Student: How does an antibody grip a site that sets a run of aspartates beside hydrophobic side chains? This one belongs to a DUF6894 domain-containing protein from an unclassified Mesorhizobium.

Target: MNRYFFDVYNSDGQVLDDDGQFFESRDRARAEALRILHDIARDEMPDRDLVKLTVKVRSDGGAQMFEASLILTSGWSA

Starting Fv: VH: QVQLVQSGAEVKKPGSSVKVSCKASGYTFRIGSFHWVRQAPGQGLEWMGWIRDYYGSTQYNEKFKGRVTITADKSTSTAYMELSSLRSEDTAVYYCARNYKGQRYWGQGTTVTVSS VL: DIQMTQSPSSLSASVGDRVTITCKASQNINNALAWYQQKPGKAPKSLISSASTLSSGVPSRFSGSGSGTDFTLTISSLQPEDFATYFCQQRSSSSITFGQGTKVEIK

Backbone model:
């Protein structure tokens, strides 16, 4: 079991993980990061032309080990 | 200022369930965990589990797994702890706690008395 | 699970005394240790995090030290409001455990 921290970044700023979660492997932490990203995107997707949501996974030592983003762009056609 | 306010005291019969609430206020939201900790009369502190309210992940103390359910409503910054199949040894004060900017804040405690 | 053992289980002291409480972990927890103060009928209050970092609003007479398995809470000059029970807590694993507590009483 190792501890991983899941920080969230959006166009309004960042939300840092103060506590972390324990997982048996890096792959399990990666899967959780993707699930978090999906859940946040579903609940907080915006009415803006460009939106970027990012989840960054940090190890207990502080090093970033994984990052995933969802990007929405939209625009009127000419 | 950060405050955690818990629901009021409860008296329960053996075999029933109790659900305690914990509402957090006075801070800008941060990703973190609501922890539930109990203290039986004259005893030490015992961790029950946590929930990450932003996305619903939970972790339970194996001692309570199967009897404890921790949930949250992130829109109201409220966590809930439900303990089922109550026994007399579940009589305790139940606390919630949460970190904010490196500091841990505690609720005032909820007394649950289980008596026949 | 990581067992946390406090010493002493109780002590009597006078105002102005230097008080030392120890906490021993059953395995290496690095600096993942916190200290709490609890008065009768009240919720615990955070004193120290990460073995030595003083919580906001906690008087400077409180200090924490140690790493690995052996940790110490020190009160340099005991005040009347410091008569309470003190707990250590580890956060180095998914299963969180507390020490059994140390009661500090007036002599």
């Amino acid at each position: 079991m190792n501890r991983y921290f899941f920080d969230v970044y959006n166009s309004d700023g960042q939300v840092l993980d103060d506590d972390g979660q324990f997982f048996e492997s890096r792959d399990r932490a990666r899967a959780e990061a993707l699930r978090i990203l999906h859940d946040i995107a579903r609940d907080e997707m915006p009415d803006r032309d460009l939106v970027k949501l990012t989840v960054k996974v940090r190890s207990d030592g502080g090093a970033q080990m994984f990052e995933a983003s969802l990007i929405l762009t939209s625009g009127w056609s000419a | 200022q950060v405050q955690l306010v818990q629901s009021g005291a409860e008296v329960k019969k053996p075999g029933s369930s109790v659900k305690v609430s914990c509402k957090a206020s006075g801070y800008t939201f941060r990703i973190g965990s609501f922890h539930w900790v109990r203290q039986a009369p004259g005893q030490g502190l015992e961790w029950m589990g946590w929930i990450r309210d932003y996305y619903g992940s939970t972790q339970y103390n194996e001692k309570f797994k199967g009897r404890v359910t921790i949930t949250a409503d992130k829109s109201t910054s409220t966590a809930y702890m439900e303990l089922s199949s109550l026994r007399s040894e579940d009589t305790a004060v139940y606390y919630c706690a949460r970190n904010y900017k490196g500091q841990r804040y505690w609720g005032q405690g909820t007394t649950v008395t289980v008596s026949s | 699970d990581i067992q946390m053992t406090q010493s002493p289980s109780s002590l009597s002291a006078s105002v102005g005394d230097r008080v030392t409480i120890t906490c021993k972990a059953s395995q290496n927890i690095n600096n993942a240790l916190a200290w709490y103060q609890q008065k009768p009928g009240k919720a615990p209050k955070s004193l120290i995090s990460s073995a030595s970092t003083l919580s906001s609003g906690v008087p400077s007479r409180f200090s924490g030290s140690g790493s690995g398995t052996d940790f110490t809470l020190t009160i340099s000059s005991l005040q009347p409001e410091d008569f309470a029970t003190y707990f250590c807590q580890q956060r180095s694993s998914s299963s969180i455990t507390f020490g059994q507590g140390t009661k500090v009483e007036i002599k």

Tutor: It must give the carboxylates polar partners while covering the nonpolar surface. The target's Asp17, Asp18 and Asp19 lie in a loop, near strand residue Val8 and helical Ile36 and Ile40. Numbering is sequential along each chain, and residues not marked VH or VL are the target's. Every structure and outcome here is computed, and none is measured.

Student: What does VH Arg30Gly + Arg52Tyr do in the first round?

Tutor: Computed binding goes down. VH Arg30, in CDR-H1, forms a salt bridge with Asp18. VH Arg52, in CDR-H2, forms one with Asp17 and hydrogen-bonds to Gln21 and the Gly20 backbone. The variant has no reliable pose, but losing two positive charges beside an acidic loop is a plausible cause.

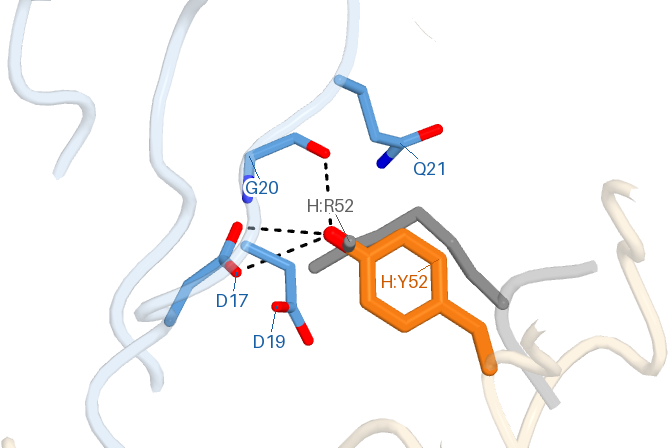
VH Arg52Tyr near Asp17, Gly20 and Gln21, with the old side chain gray, the new one orange and target residues blue. Only one of the repeated predictions is pictured each time, with dashes for its possible hydrogen bonds; a bond that most other predictions lack is treated as absent in the text.

Student: And VH Ile31Lys + VL Ser93Asn?

Tutor: Predicted affinity is lower. VH Ile31 rests against Val8, Val15 and Asp17, while VL Ser93, in CDR-L3, only grazes Phe22. The new contacts are uncertain, though lysine may fit poorly beside the valines.

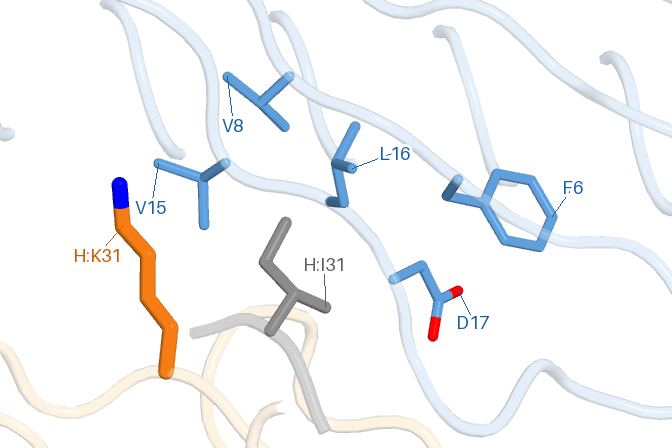
VH Ile31Lys, laid onto the earlier pose, near Val8, Val15 and Asp17.

Student: What about VH Arg52Phe + Ser57Leu?

Tutor: The pair is expected to reduce affinity. Neither new side chain can make hydrogen bonds, so VH Arg52's polar network and VH Ser57's bonds to Glu32 and Arg35 cannot be reproduced. No dependable pose emerges to show which matters more.

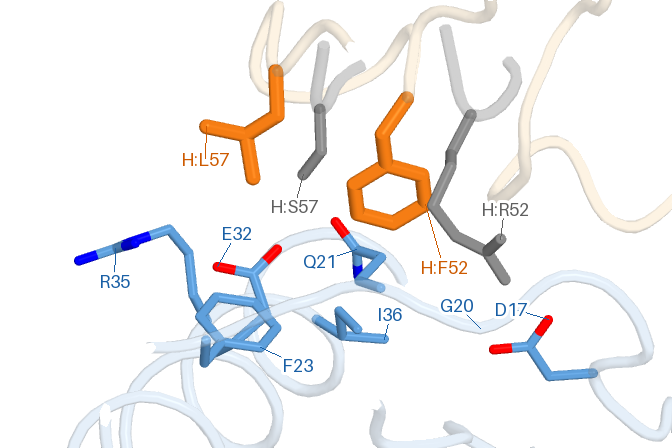
VH Arg52Phe + Ser57Leu near Asp17, Gln21, Glu32 and Arg35.

Student: How does VH Phe29Glu + Tyr55Leu fare?

Tutor: It is predicted to be harmful. VH Phe29 lies against Val15, and VH Tyr55 meets Ile36 and hydrogen-bonds to Gln21. The variant cannot be placed confidently; removing two rings and adding an acid near an acidic site could each contribute.

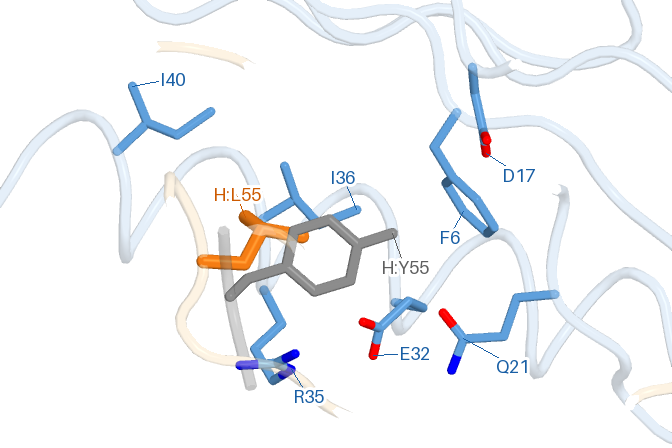
VH Tyr55Leu near Gln21 and Ile36.

Student: And VH Ile31Pro + Asn99Thr?

Tutor: Computed binding drops, with no trustworthy pose. The VH Ile31 backbone pairs with those of Leu16 and Asp18, which proline, lacking an amide hydrogen, may disrupt. Threonine may also miss the hydrogen bond that VH Asn99, in CDR-H3, makes to Asp19.

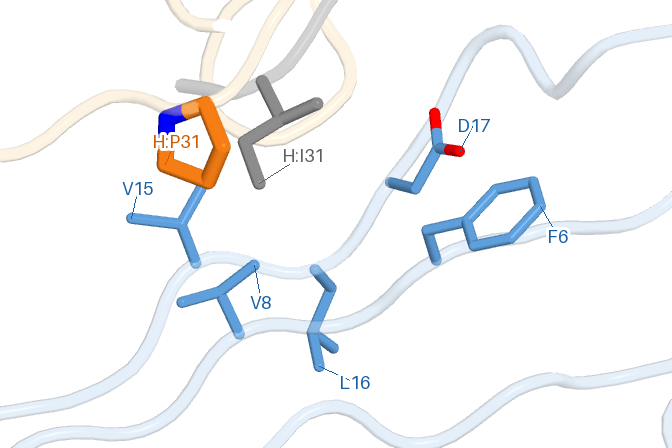
VH Ile31Pro near Val15, Leu16 and Asp17.

Student: What happens with VH Gly32Ser + Tyr55Phe?

Tutor: Predicted affinity is higher, and this becomes the running best. VH position 32 only brushes Asp19 either way. VH Phe55 gives up the Gln21 hydrogen bond but nestles against Phe6 and Val8 as well as Ile36, while VH Ser57 loses its bond to Arg35. A nonpolar ring seems to suit this patch, though the two substitutions are not separated.

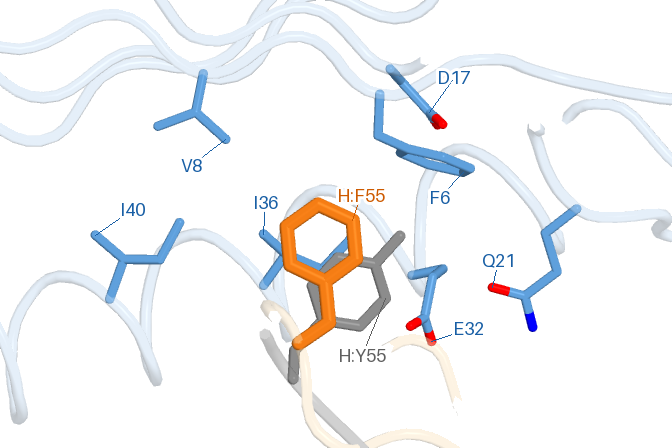
VH Tyr55Phe near Phe6, Val8, Gln21 and Ile36.

Student: From there, VH Ser32Asn + Tyr54Lys?

Tutor: That is expected to reduce affinity. VH Ser32 makes little contact, but VH Tyr54 covers Val8 and Ile40 and hydrogen-bonds to Glu44. Lysine might pair with the glutamate yet replace the ring poorly, although the pose is too uncertain to tell.

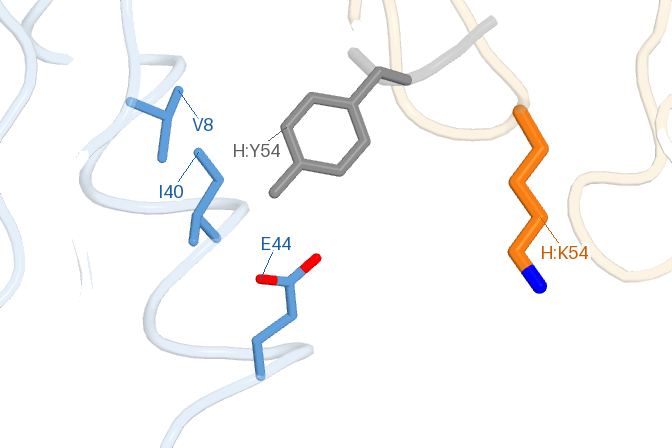
VH Tyr54Lys, laid onto the earlier pose, near Val8, Ile40 and Glu44.

Student: What about VH Arg52Tyr + VL Ser94Phe?

Tutor: Computed binding goes down sharply, and no convincing pose is found. Tyrosine cannot form VH Arg52's salt bridge with Asp17, and a bulky ring may crowd the spot where VL Ser94 meets Phe22.

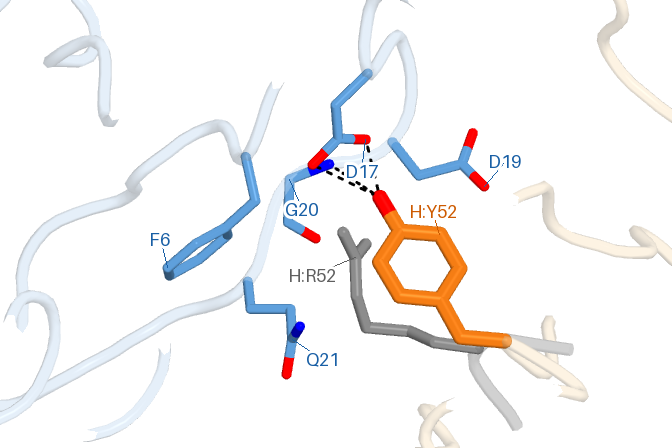
VH Arg52Tyr near Asp17, Asp19, Gly20 and Gln21.

Student: And VL Ser92Gly + Ser94Asn?

Tutor: Predicted affinity is much higher, so both are carried forward. VL position 92 stays at the fringe of Phe22. VL Asn94 keeps serine's contact with that residue and adds a hydrogen bond to its backbone. The longer amide probably reaches the strand better, and glycine may help the loop adjust.

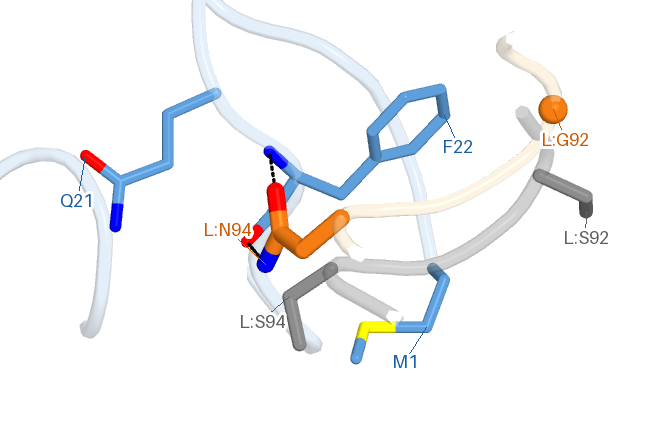
VL Ser92Gly + Ser94Asn near Met1, Gln21 and Phe22.

Student: What does VH Ile31Gln + VL Asn94Asp do?

Tutor: It is predicted to be harmful. VH Gln31 keeps the backbone pairing but loses packing on Val8, Val15 and Leu16, and VH Tyr54 picks up Val15. VL Asp94 still bonds to the Phe22 backbone and also touches Gln21. A long polar group beside the valines, or added negative charge, might be responsible.

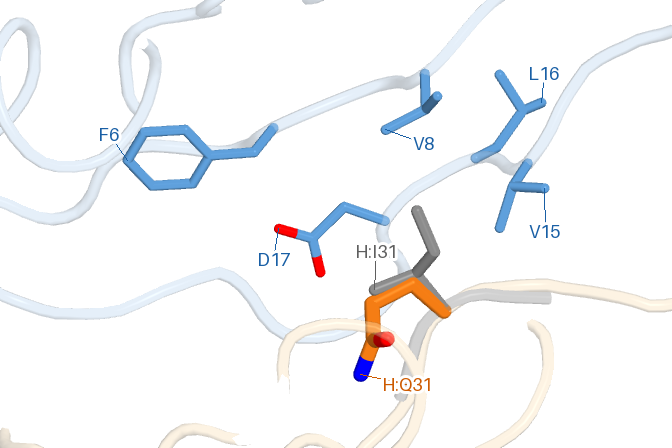
VH Ile31Gln near Val8, Val15, Leu16 and Asp17.

Student: And VH Ser57Leu + Tyr100Phe?

Tutor: Computed binding goes down. Before and after, VH position 57 only skims Gln21, Glu32 and Arg35, and VH position 100 skims Asp18, so these contacts explain little. Elsewhere, VH Trp50 leaves Gln21 and framework VH Lys74 loses its salt bridge with Asp43, suggesting a shifted fit.

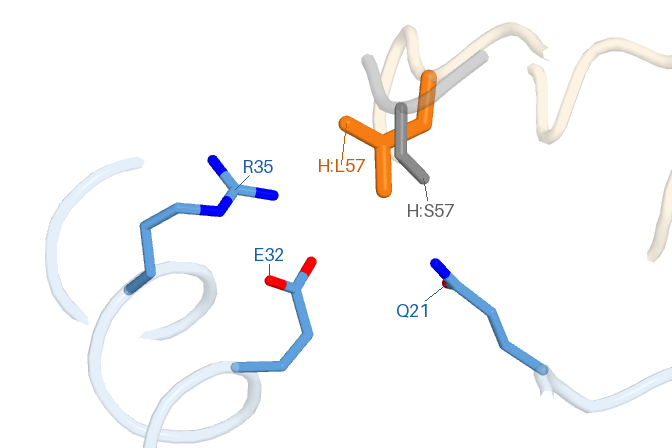
VH Ser57Leu near Gln21, Glu32 and Arg35.

Student: What about VH Ile31Ala + Arg104Met + VL Ala32Asn + Ile96Ser?

Tutor: The set is expected to enhance affinity and becomes the running best. VH Ala31 sheds isoleucine's packing but keeps both backbone pairings. VL Asn32, in CDR-L1, gains a hydrogen bond to Arg3, and VH Asn99 gains one to the Asp18 backbone. VH position 104 and VL position 96 have no lasting target contact before or after. No single substitution can take the credit, but a large side chain appears dispensable at VH position 31.

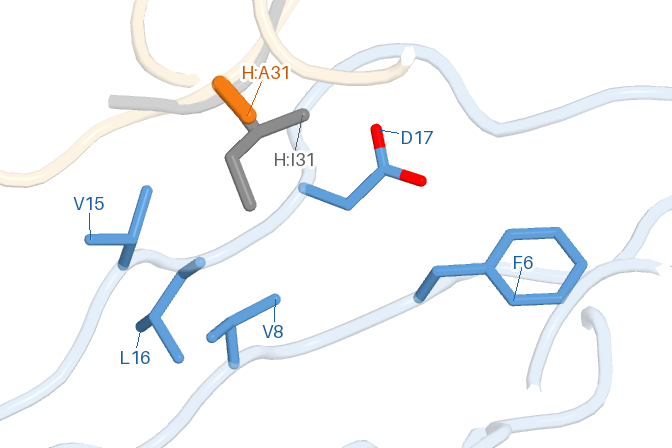
VH Ile31Ala near Val8, Val15, Leu16 and Asp17.

Student: And VH Ser33Ala + Lys101Glu?

Tutor: The pair is predicted to be harmless, with no gain, so the running best stays. VH Ser33 hydrogen-bonds to Asp19, and alanine still does so through its backbone. VH position 101 also uses its backbone to reach Asp18, which may be why reversing its charge is tolerated.

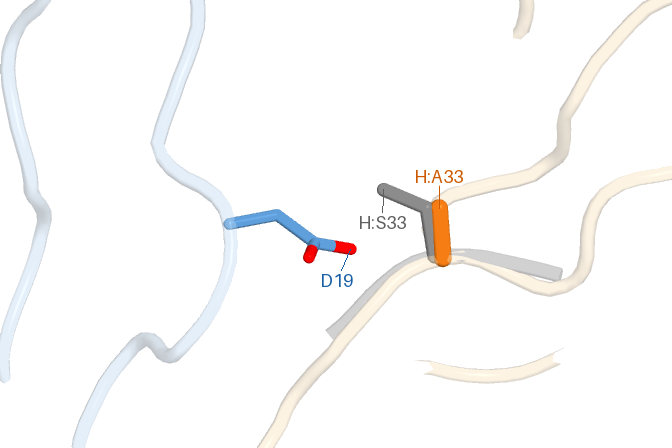
VH Ser33Ala beside Asp19.

Student: How does VH Ser32Thr + Arg52Ser fare?

Tutor: Predicted affinity is far lower. VH Thr32 brushes more of the loop than serine does, but VH Ser52 loses all steady contact, including the Asp17 salt bridge. The VH Arg30 bridge to Asp18 and VH Ala31's pairing with Leu16 also go. Arginine's reach and charge seem to anchor this region.

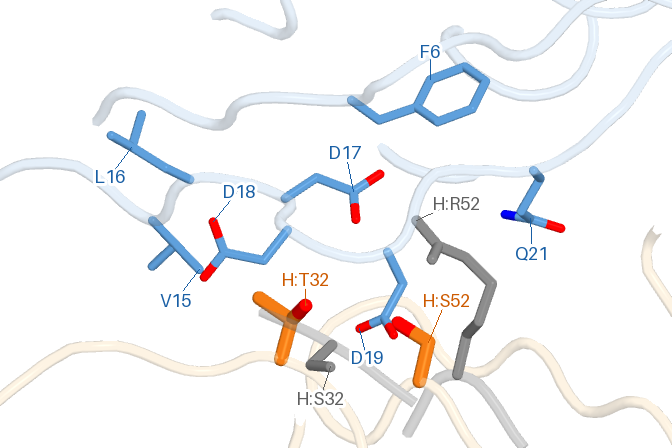
VH Ser32Thr + Arg52Ser near Leu16, Asp17, Asp18 and Gln21.

Student: What about VH Asp53Ala + Tyr54Phe?

Tutor: Computed binding goes down. VH position 53 makes no steady target contact either way. VH Phe54 still covers Val8, Val15 and Ile40 but cannot hydrogen-bond to Glu44. VH Arg30 switches from Asp18 to Glu44, and VH Ala31 unpairs from Leu16. The hydroxyl may matter, though VH Asp53 could also be shaping its own loop.

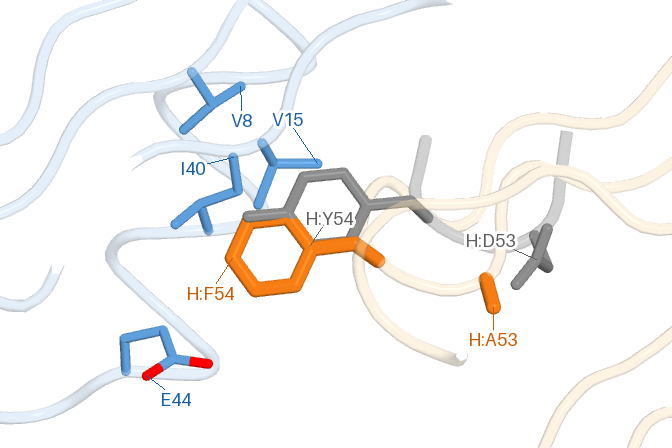
VH Asp53Ala + Tyr54Phe near Val8, Val15, Ile40 and Glu44.

Student: And VH Arg30Pro + VL Asn94Pro?

Tutor: This is expected to reduce affinity. VH Pro30 trades the Asp18 salt bridge for contact with Val15, and neighbouring VH Ala31 loses both backbone pairings. VL Pro94 still touches Phe22 but loses the hydrogen bond. The prolines probably cost polar bonds that packing cannot replace.

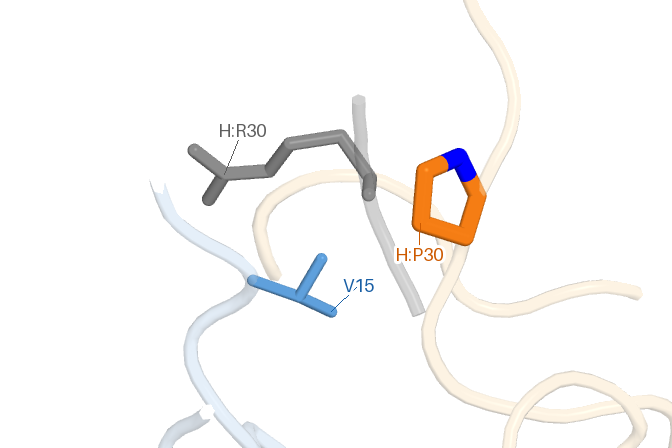
VH Arg30Pro near Val15, with the old binder laid onto the new pose.

Student: Which design is best overall?

Tutor: The round twelve design, which carries VH Ile31Ala + Gly32Ser + Tyr55Phe + Arg104Met and VL Ala32Asn + Ser92Gly + Ser94Asn + Ile96Ser. Its predicted affinity is far higher than the starting Fv's, with moderate confidence in the modelled interface.

Final Fv: VH: QVQLVQSGAEVKKPGSSVKVSCKASGYTFRASSFHWVRQAPGQGLEWMGWIRDYFGSTQYNEKFKGRVTITADKSTSTAYMELSSLRSEDTAVYYCARNYKGQMYWGQGTTVTVSS VL: DIQMTQSPSSLSASVGDRVTITCKASQNINNNLAWYQQKPGKAPKSLISSASTLSSGVPSRFSGSGSGTDFTLTISSLQPEDFATYFCQQRGSNSSTFGQGTKVEIK

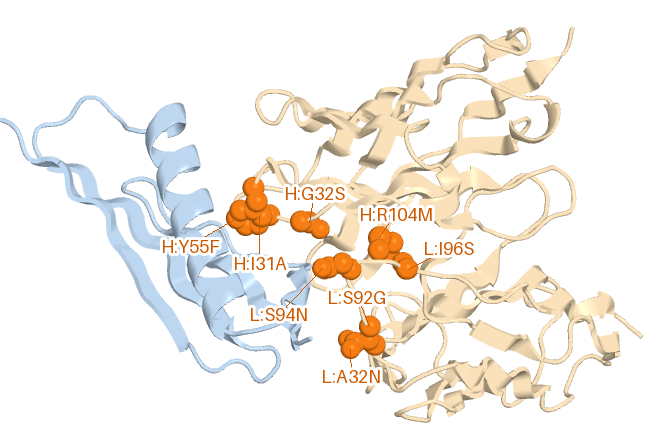
The final complex, with the target pale blue, the binder pale orange and side chains that differ from the start as orange spheres.

Student: So what does this target want from a binder?

Tutor: The predictions favor arginines at VH positions 30 and 52 for Asp18 and Asp17, with VH Asn99 and VL Arg91 meeting Asp19. Alanine suffices at VH position 31, whose backbone pairs with the loop. The hydrophobic patch suits VH Phe55 and VH Tyr54, whose hydroxyl reaches Glu44. Asparagines at VL positions 32 and 94 supply hydrogen bonds to Arg3 and the Phe22 backbone.

They disfavor replacing either VH arginine, prolines at VH positions 30 and 31, long polar side chains at VH position 31, leucine at VH position 57, and giving up the ring at VH position 54 or 55. Since substitutions always come in groups, each of these preferences is an inference.